Designing a minibinder against a SpoOB alpha-helical domain

The binder covers a mostly helical surface of a SpoOB alpha-helical domain-containing protein from Planococcaceae, where hydrophobic side chains lie among charged and polar ones. Every structure and outcome here comes from computation, not from an assay.

Target: MKTPMTVAQSLRHARHDFLNELQLIKMNLDLGRLDEVQAIIRTHGEAAVQMSRLSGLKMEKLEEWLLLSQWRYPEFRFHLSCQAVKAPVHLDGLYAETIEALIEAALEGTDPYEEYECFLTFSNEDSYFIAEIRLTGEWTEITVPETELEIVKACGPDGLNIAIRAQMEG

Starting binder, 82 residues: MKFEYYFRNFKELENGDKEELLKDLIEFIENDLFMFIIFDDDEDEEELEELLEKMKEAQKNNDFDKAYEGFDELIELMKESL

Folding the sequences together gives this model.
């Protein structure tokens, strides 16, 4: 289990990341790589839109987990897609804990010299809030945590796909 | 054409390309500058805001060299804040 990150550590990471992006933009400007500069800015903007949509769901613990995930789990490159417009706020902590347990279990199957892609998608289907975790590549089966949330797991040649489901009310 | 694109620098770009890039860059910085406003030192916060305003004024006057100068100064200040 990863050590908790302090507010000060998080801010230091965020500032380093932002500065690194500015320096990358400057380097590409100096080299005349306009398409690279625009791509960097667009990618950052798209990620910010997804996080803003998540913030609108008022799932504060889940949001905090996601904001810190890139620094707590450098083994994974996280990609957020928030398609949900409603969320079961009373299950906020349970979703955050369940996602963390799944990532921690997956971490046991990683090679420290590799970086893995992890796609996180949040959506509504009827009265359900669905958190979908997709790990690309070849994965052995991971241990599903004991949770009150319904978990559906699918393992195949395209990767490991895990859906966490709950009704928004009840 | 590809070859020339990859080796041009910001100062040699056509004015139209410079204007669009500068607009995008200023918006990018402004959206995330709050991460550096959380300083113990109010002087650094004021200086960062002044540099962003310098870039905005340069953009308004189509002074791309001055805008790029402001960008360089902003990066250096951020490096010192770490």
């Amino acid at each position: 289990m990863k050590t908790p990150m302090t507010v000060a550590q998080s801010l230091r990471h965020a500032r380093h990341d932002f500065l690194n992006e500015l320096q990358l933009i400057k380097m590409n400007l100096d080299l005349g790589r306009l398409d690279e500069v625009q791509a960097i800015i667009r990618t950052h903007g798209e990620a910010a839109v997804q996080m803003s949509r998540l913030s609108g769901l008022k799932m504060e613990k889940l949001e905090e987990w996601l904001l810190l995930s890139q620094w707590r789990y450098p083994e994974f490159r996280f990609h957020l897609s928030c398609q949900a417009v409603k969320a079961p706020v009373h299950l906020d902590g349970l979703y955050a804990e369940t996602i963390e347990a799944l990532i921690e279990a997956a971490l046991e199957g990683t090679d420290p010299y590799e970086e893995y892609e992890c796609f996180l998608t949040f959506s509504n289907e009827d009265s359900y809030f669905i958190a979908e975790i997709r790990l690309t590549g070849e994965w052995t089966e991971i241990t599903v945590p004991e949770t009150e949330l319904e978990i559906v797991k699918a393992c195949g040649p395209d990767g490991l796909n895990i859906a966490i489901r709950a009704q928004m009310e009840g | 054409m590809k070859f020339e694109y990859y080796f041009r620098n910001f100062k040699e770009l056509e004015n139209g390309d410079k204007e669009e890039l500068l607009k995008d860059l200023i918006e990018f910085i402004e959206n995330d500058l709050f991460m550096f406003i959380i300083f113990d030192d109010d002087e650094d916060e004021e200086e960062l805001e002044e540099l962003l305003e310098k870039m905005k004024e340069a953009q308004k006057n189509n002074d791309f060299d001055k805008a790029y100068e402001g960008f360089d100064e902003l990066i250096e200040l951020m490096k010192e804040s770490l």

Each candidate adds mutations to the baseline, the best binder so far, and is compared with it.

The first candidate changes loop residue Leu13 to Val, Leu21 to Asn in helix 1, and Ser81 to Asp in helix 3. Predicted binding: sharply reduced. In the baseline, Leu13 touches target Leu34, Leu21 meets target Leu29 and Val37, and Ser81 grazes target Arg15. The variant cannot be placed reliably; polar Asn may suit its hydrophobic surroundings poorly.

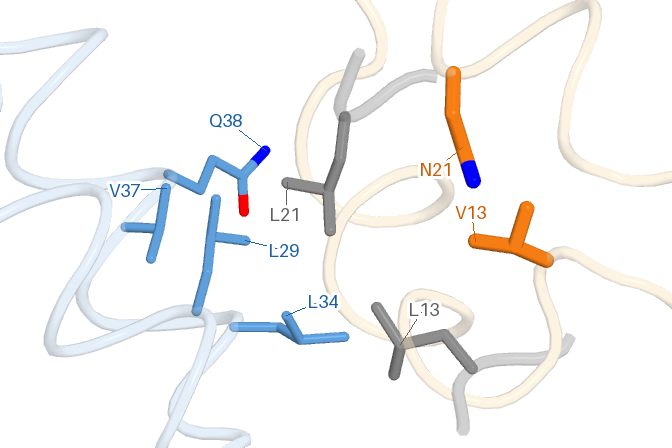
Leu21 to Asn and Leu13 to Val near target Leu29, Leu34 and Val37, with old side chains gray, new ones orange and target residues blue. Only one of the repeated predictions is pictured each time, with dashes for its possible hydrogen bonds; some don't hold up in repeat predictions, and the text doesn't count them.

With loop residue Phe7 to Trp, plus Leu74 to Ile and Lys79 to Leu in helix 3, predicted affinity seemingly stays the same. Position 7 loses a backbone hydrogen bond to target Leu31, suggesting that bond is dispensable. Position 74 still grazes target Leu22, and Leu79 takes over lysine's contact with target Leu19.

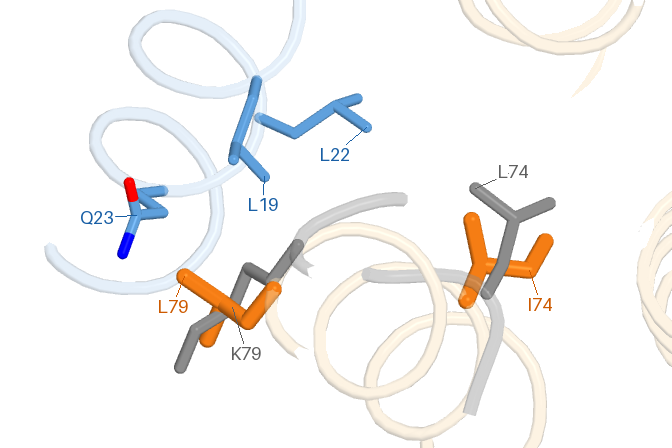
Lys79 to Leu and Leu74 to Ile near target Leu19, Leu22 and Gln23.

For Asp17 to Pro and Leu25 to Asn, both in helix 1, modelled binding strength seems far lower. Asp17 has no consistent partner, while Leu25 rests against target Ile25. No reliable complex emerges: Asn may spoil that hydrophobic pairing, or proline may disturb the helix.

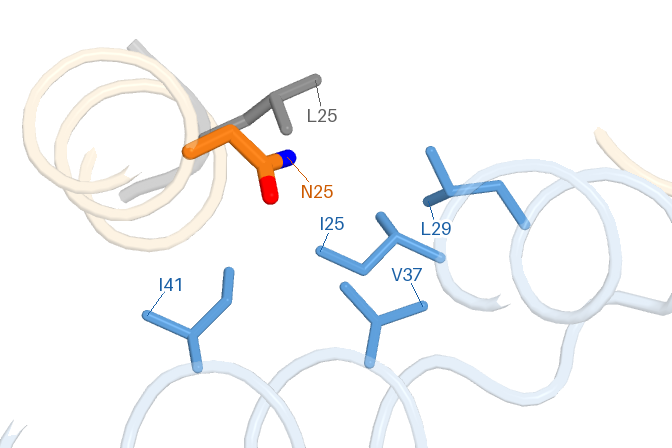
Leu25 to Asn near target Ile25, Leu29, Val37 and Ile41.

Predicted binding after Phe36 to Gln in helix 1 and Leu74 to Arg: greatly reduced. The Phe36 ring lies against target Arg15 and Phe18, a surface glutamine would probably cover poorly. Arg74 also introduces charge near target Leu22. With the variant's placement uncertain, either could be responsible.

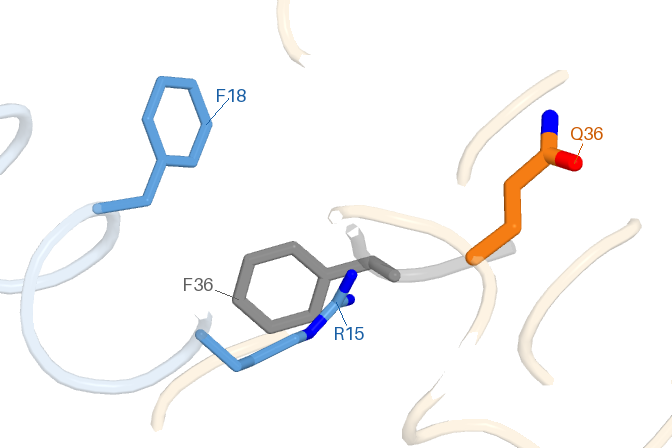
Phe36 to Gln near target Arg15 and Phe18.

Combining loop residue Tyr5 to Lys with Phe28 to Gln and Phe36 to Asp in helix 1 apparently lowers predicted affinity. Phe28 spans target Phe18, Glu21, Leu22, Ile25, Ile41 and His44; Gln28 only touches His44 and hydrogen-bonds to Glu21. Asp36 and Lys5 engage nothing consistently. The new bond probably cannot repay the loss of two interface rings.

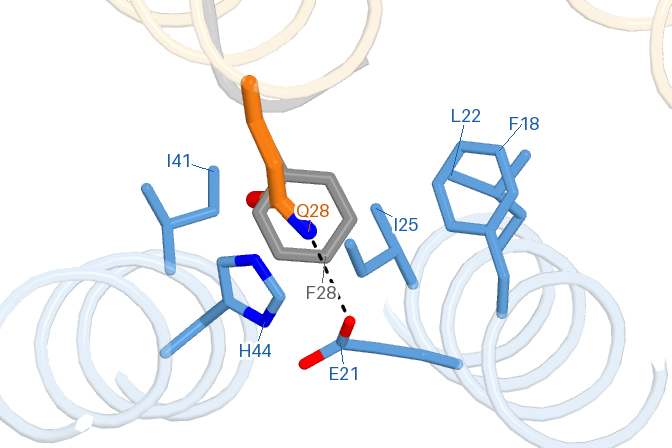
Phe28 to Gln near target Phe18, Glu21, Leu22, Ile25 and His44.

For Met35 to Ala in helix 1 and terminal Leu82 to His, computed binding strength seems level with the baseline. Ala35 no longer reaches target Ala14 and Phe18. His82 merely brushes target Arg15, where leucine also met target His16 and Leu19. These edge contacts appear expendable.

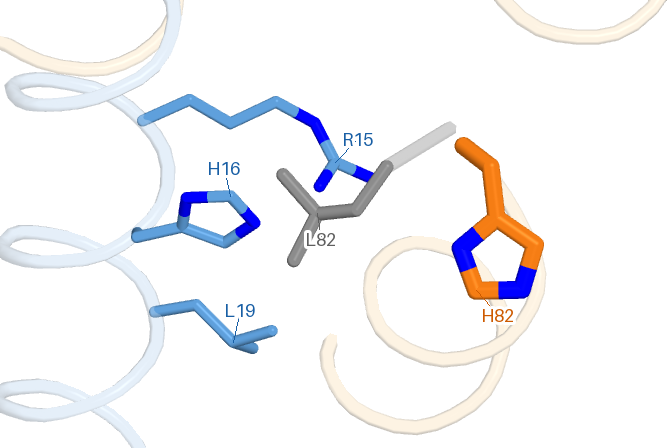
Leu82 to His near target Arg15, His16 and Leu19.

Predicted binding after Phe7 to Gln, Leu25 to Glu and, in helix 3, Ile75 to Leu: sharply reduced. Baseline Ile75 contacts target Leu22 and Lys26, but the variant has no dependable placement to compare. Charge facing target Ile25 is a plausible culprit, echoing Asn25, though neither mutation is tested alone.

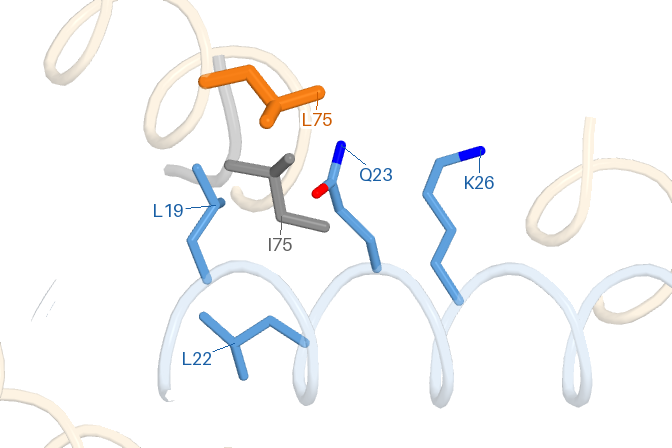
Ile75 to Leu near target Leu22 and Lys26, with the variant laid onto the earlier design's pose.

With Tyr6 to Asp and Phe10 to Val in the opening loop, predicted affinity is seemingly higher, making this the baseline. The two positions give up contacts with target Arg33 and Leu29, respectively. The binder repositions, bringing its Leu21 against target Gln38 and its Asp24 and Leu25 against target Ile41. Shedding loop bulk may let helix 1 sit better.

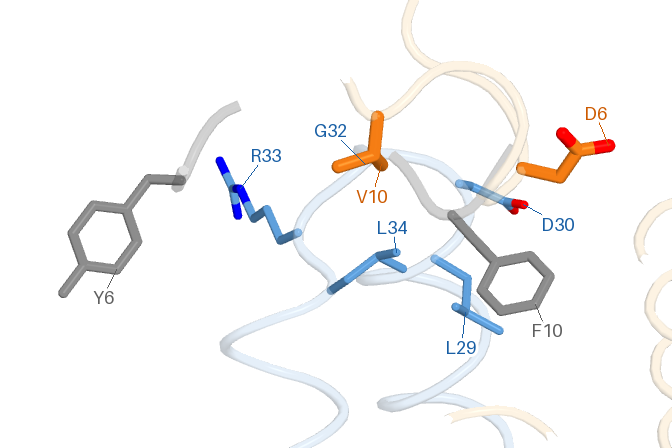
Tyr6 to Asp and Phe10 to Val near target Leu29 and Arg33, with the old binder laid onto the new pose.

For Leu33 to Gln and Phe39 to Tyr in helix 1, modelled binding strength looks unchanged. Position 33 loses a glancing contact with target Phe18, and position 39 leaves target Leu11 and Arg15. As the binder shifts, Phe36 reaches target Leu22 and Met78 reaches target Arg15, perhaps compensating.

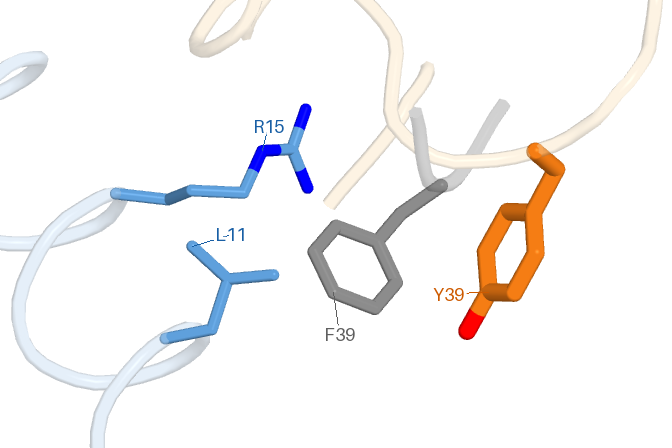
Phe39 to Tyr near target Leu11 and Arg15.

Predicted binding after Val10 to Leu and Leu13 to Ile: unchanged, tentatively. Leu10 just reaches target Leu34, and Ile13 preserves leucine's contact with that residue. These conservative loop swaps leave the chemistry much as it was.

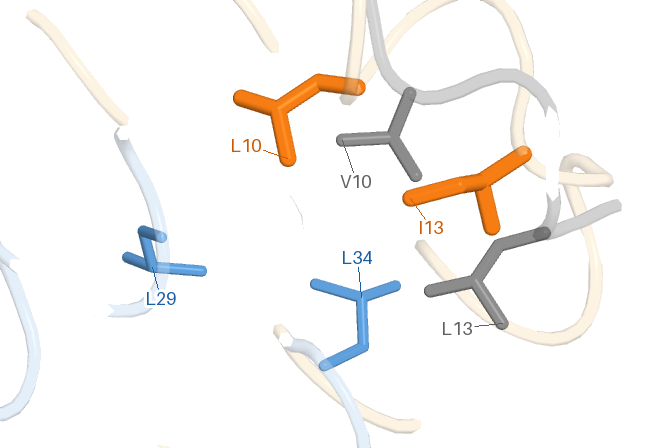
Leu13 to Ile and Val10 to Leu near target Leu29 and Leu34, with the old binder laid onto the new pose.

With loop residue Glu4 to Gln, Phe36 to His and, in helix 3, Phe71 to His, predicted affinity appears much lower. Position 4 remains unengaged. In a shifted complex, His36 trades target Arg15 and Phe18 for Ala14. His71 keeps target Leu22, Ile25 and Lys26 and hydrogen-bonds to the Leu22 backbone, but loses target Leu29. Smaller, polar rings probably cover this hydrophobic face less well.

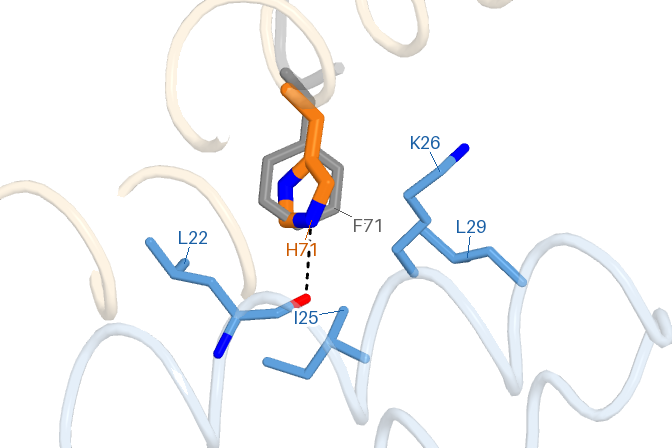
Phe71 to His near target Leu22, Ile25, Lys26 and Leu29.

For Phe28 to Tyr, Met35 to Leu and Lys79 to Thr, computed binding strength seems higher, and all are carried forward. Tyr28 retains the ring's contacts and adds a hydrogen bond to target Glu21. Leu35 adds target Phe18 to Ala14 and Arg15, while Thr79 exchanges contact with target Leu19 for a hydrogen bond to target Gln23. Adding polar bonds while preserving hydrophobic coverage may explain the shared gain.

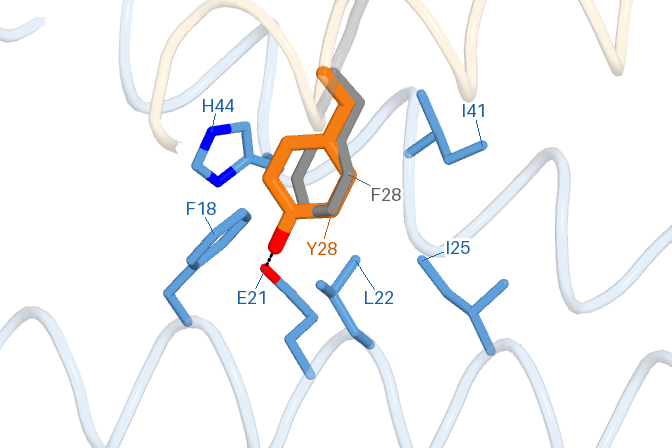
Phe28 to Tyr near target Phe18, Glu21, Leu22, Ile25 and His44.

Predicted binding after loop residue Asn9 to Arg, Leu21 to Ala and Leu82 to Val: about the same. Position 9 stays unengaged. Ala21 keeps target Gln38 but loses Leu34 and Val37; Val82 keeps target Leu19 but loses Arg15. Position 21 apparently tolerates shrinking, so the earlier Asn21 candidate may have suffered from polarity or its other mutations.

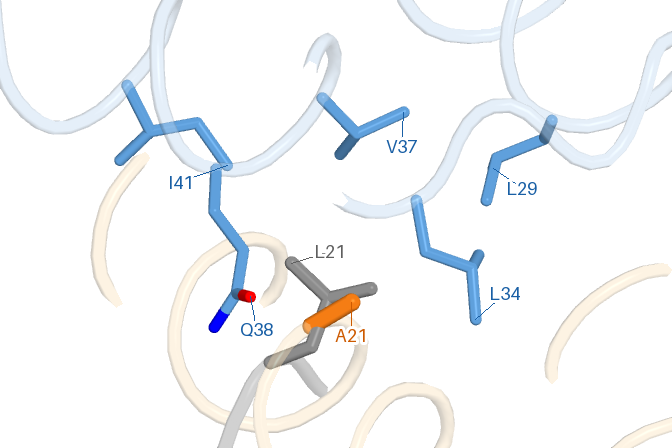
Leu21 to Ala near target Leu34, Val37 and Gln38.

With Leu13 to Tyr, Asp32 to Asn in helix 1 and Asn61 to Asp in helix 2, predicted affinity seemingly rises, giving a new baseline. Tyr13 keeps target Leu34 and hydrogen-bonds to target Asp35. Asn32 still touches target Phe18, now without charge, and position 61 stays unengaged. Either of the first two could help, although Tyr28 loses its bond to target Glu21.

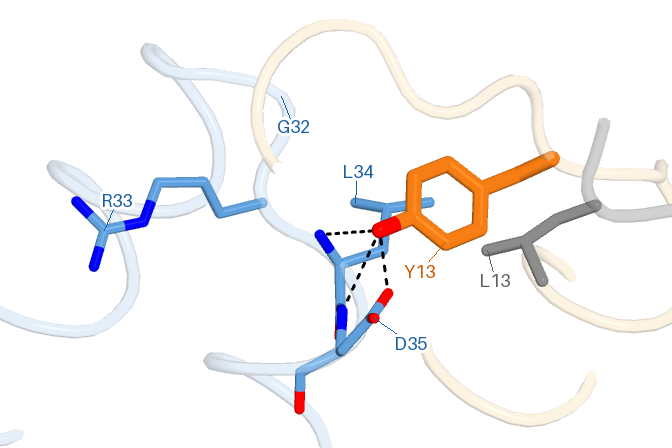
Leu13 to Tyr near target Leu34 and Asp35.

For Ile29 to Val in helix 1, Phe71 to Thr and Ser81 to Thr, modelled binding strength seems far lower. Position 29 still brushes target Phe18 and Leu22, and Thr81 gains hydrogen bonding to target Arg15. Thr71, however, loses all the ring's contacts, from target Leu22 to Leu29, which is the likeliest cost.

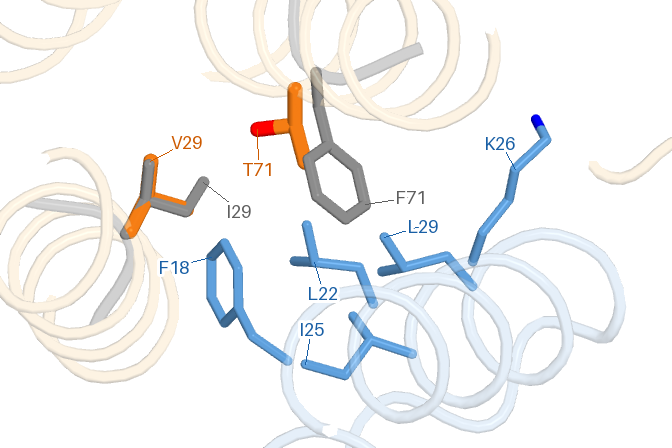
Phe71 to Thr and Ile29 to Val near target Phe18, Leu22, Ile25, Lys26 and Leu29.

The best design is the Tyr13 candidate, which also carries Asp6, Val10, Tyr28, Asn32, Leu35, Asp61 and Thr79. It is predicted to bind far better than the start, with a confidently modelled interface.

Final binder: MKFEYDFRNVKEYENGDKEELLKDLIEYIENNLFLFIIFDDDEDEEELEELLEKMKEAQKDNDFDKAYEGFDELIELMTESL

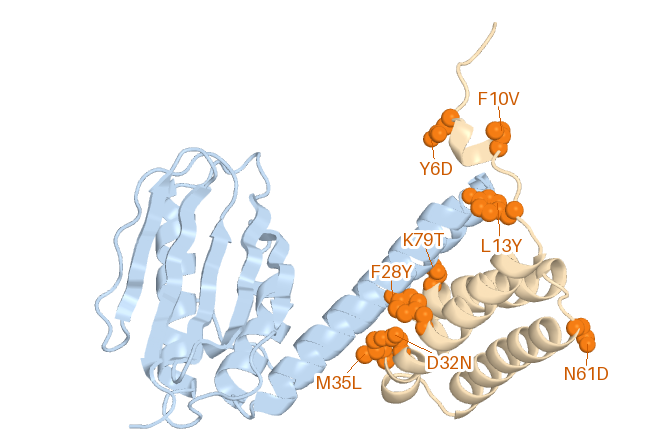
The final complex, with target pale blue, binder pale orange and side chains that differ from the start as orange spheres.

The predictions favor broad hydrophobic coverage of target Phe18, Leu19, Leu22, Ile25 and Leu29. On the binder, that means an aromatic ring at 28, phenylalanine at 36 and 71, and leucine at 25, supported by Leu35, Ile75 and Met78. Around this core, they favor polar partners: binder Tyr68 for target Lys26 and Asp30, Asp72 for target Lys26, Thr79 for target Gln23, and Tyr13 for target Asp35. Smaller side chains at binder positions 6 and 10 appear helpful together, while 21, 35, 39 and 82 tolerate some change.

Although mutations are only tested in groups, the predictions argue against polar or charged replacements at binder positions 25, 36 and 71, and against giving up a central ring to gain a hydrogen bond.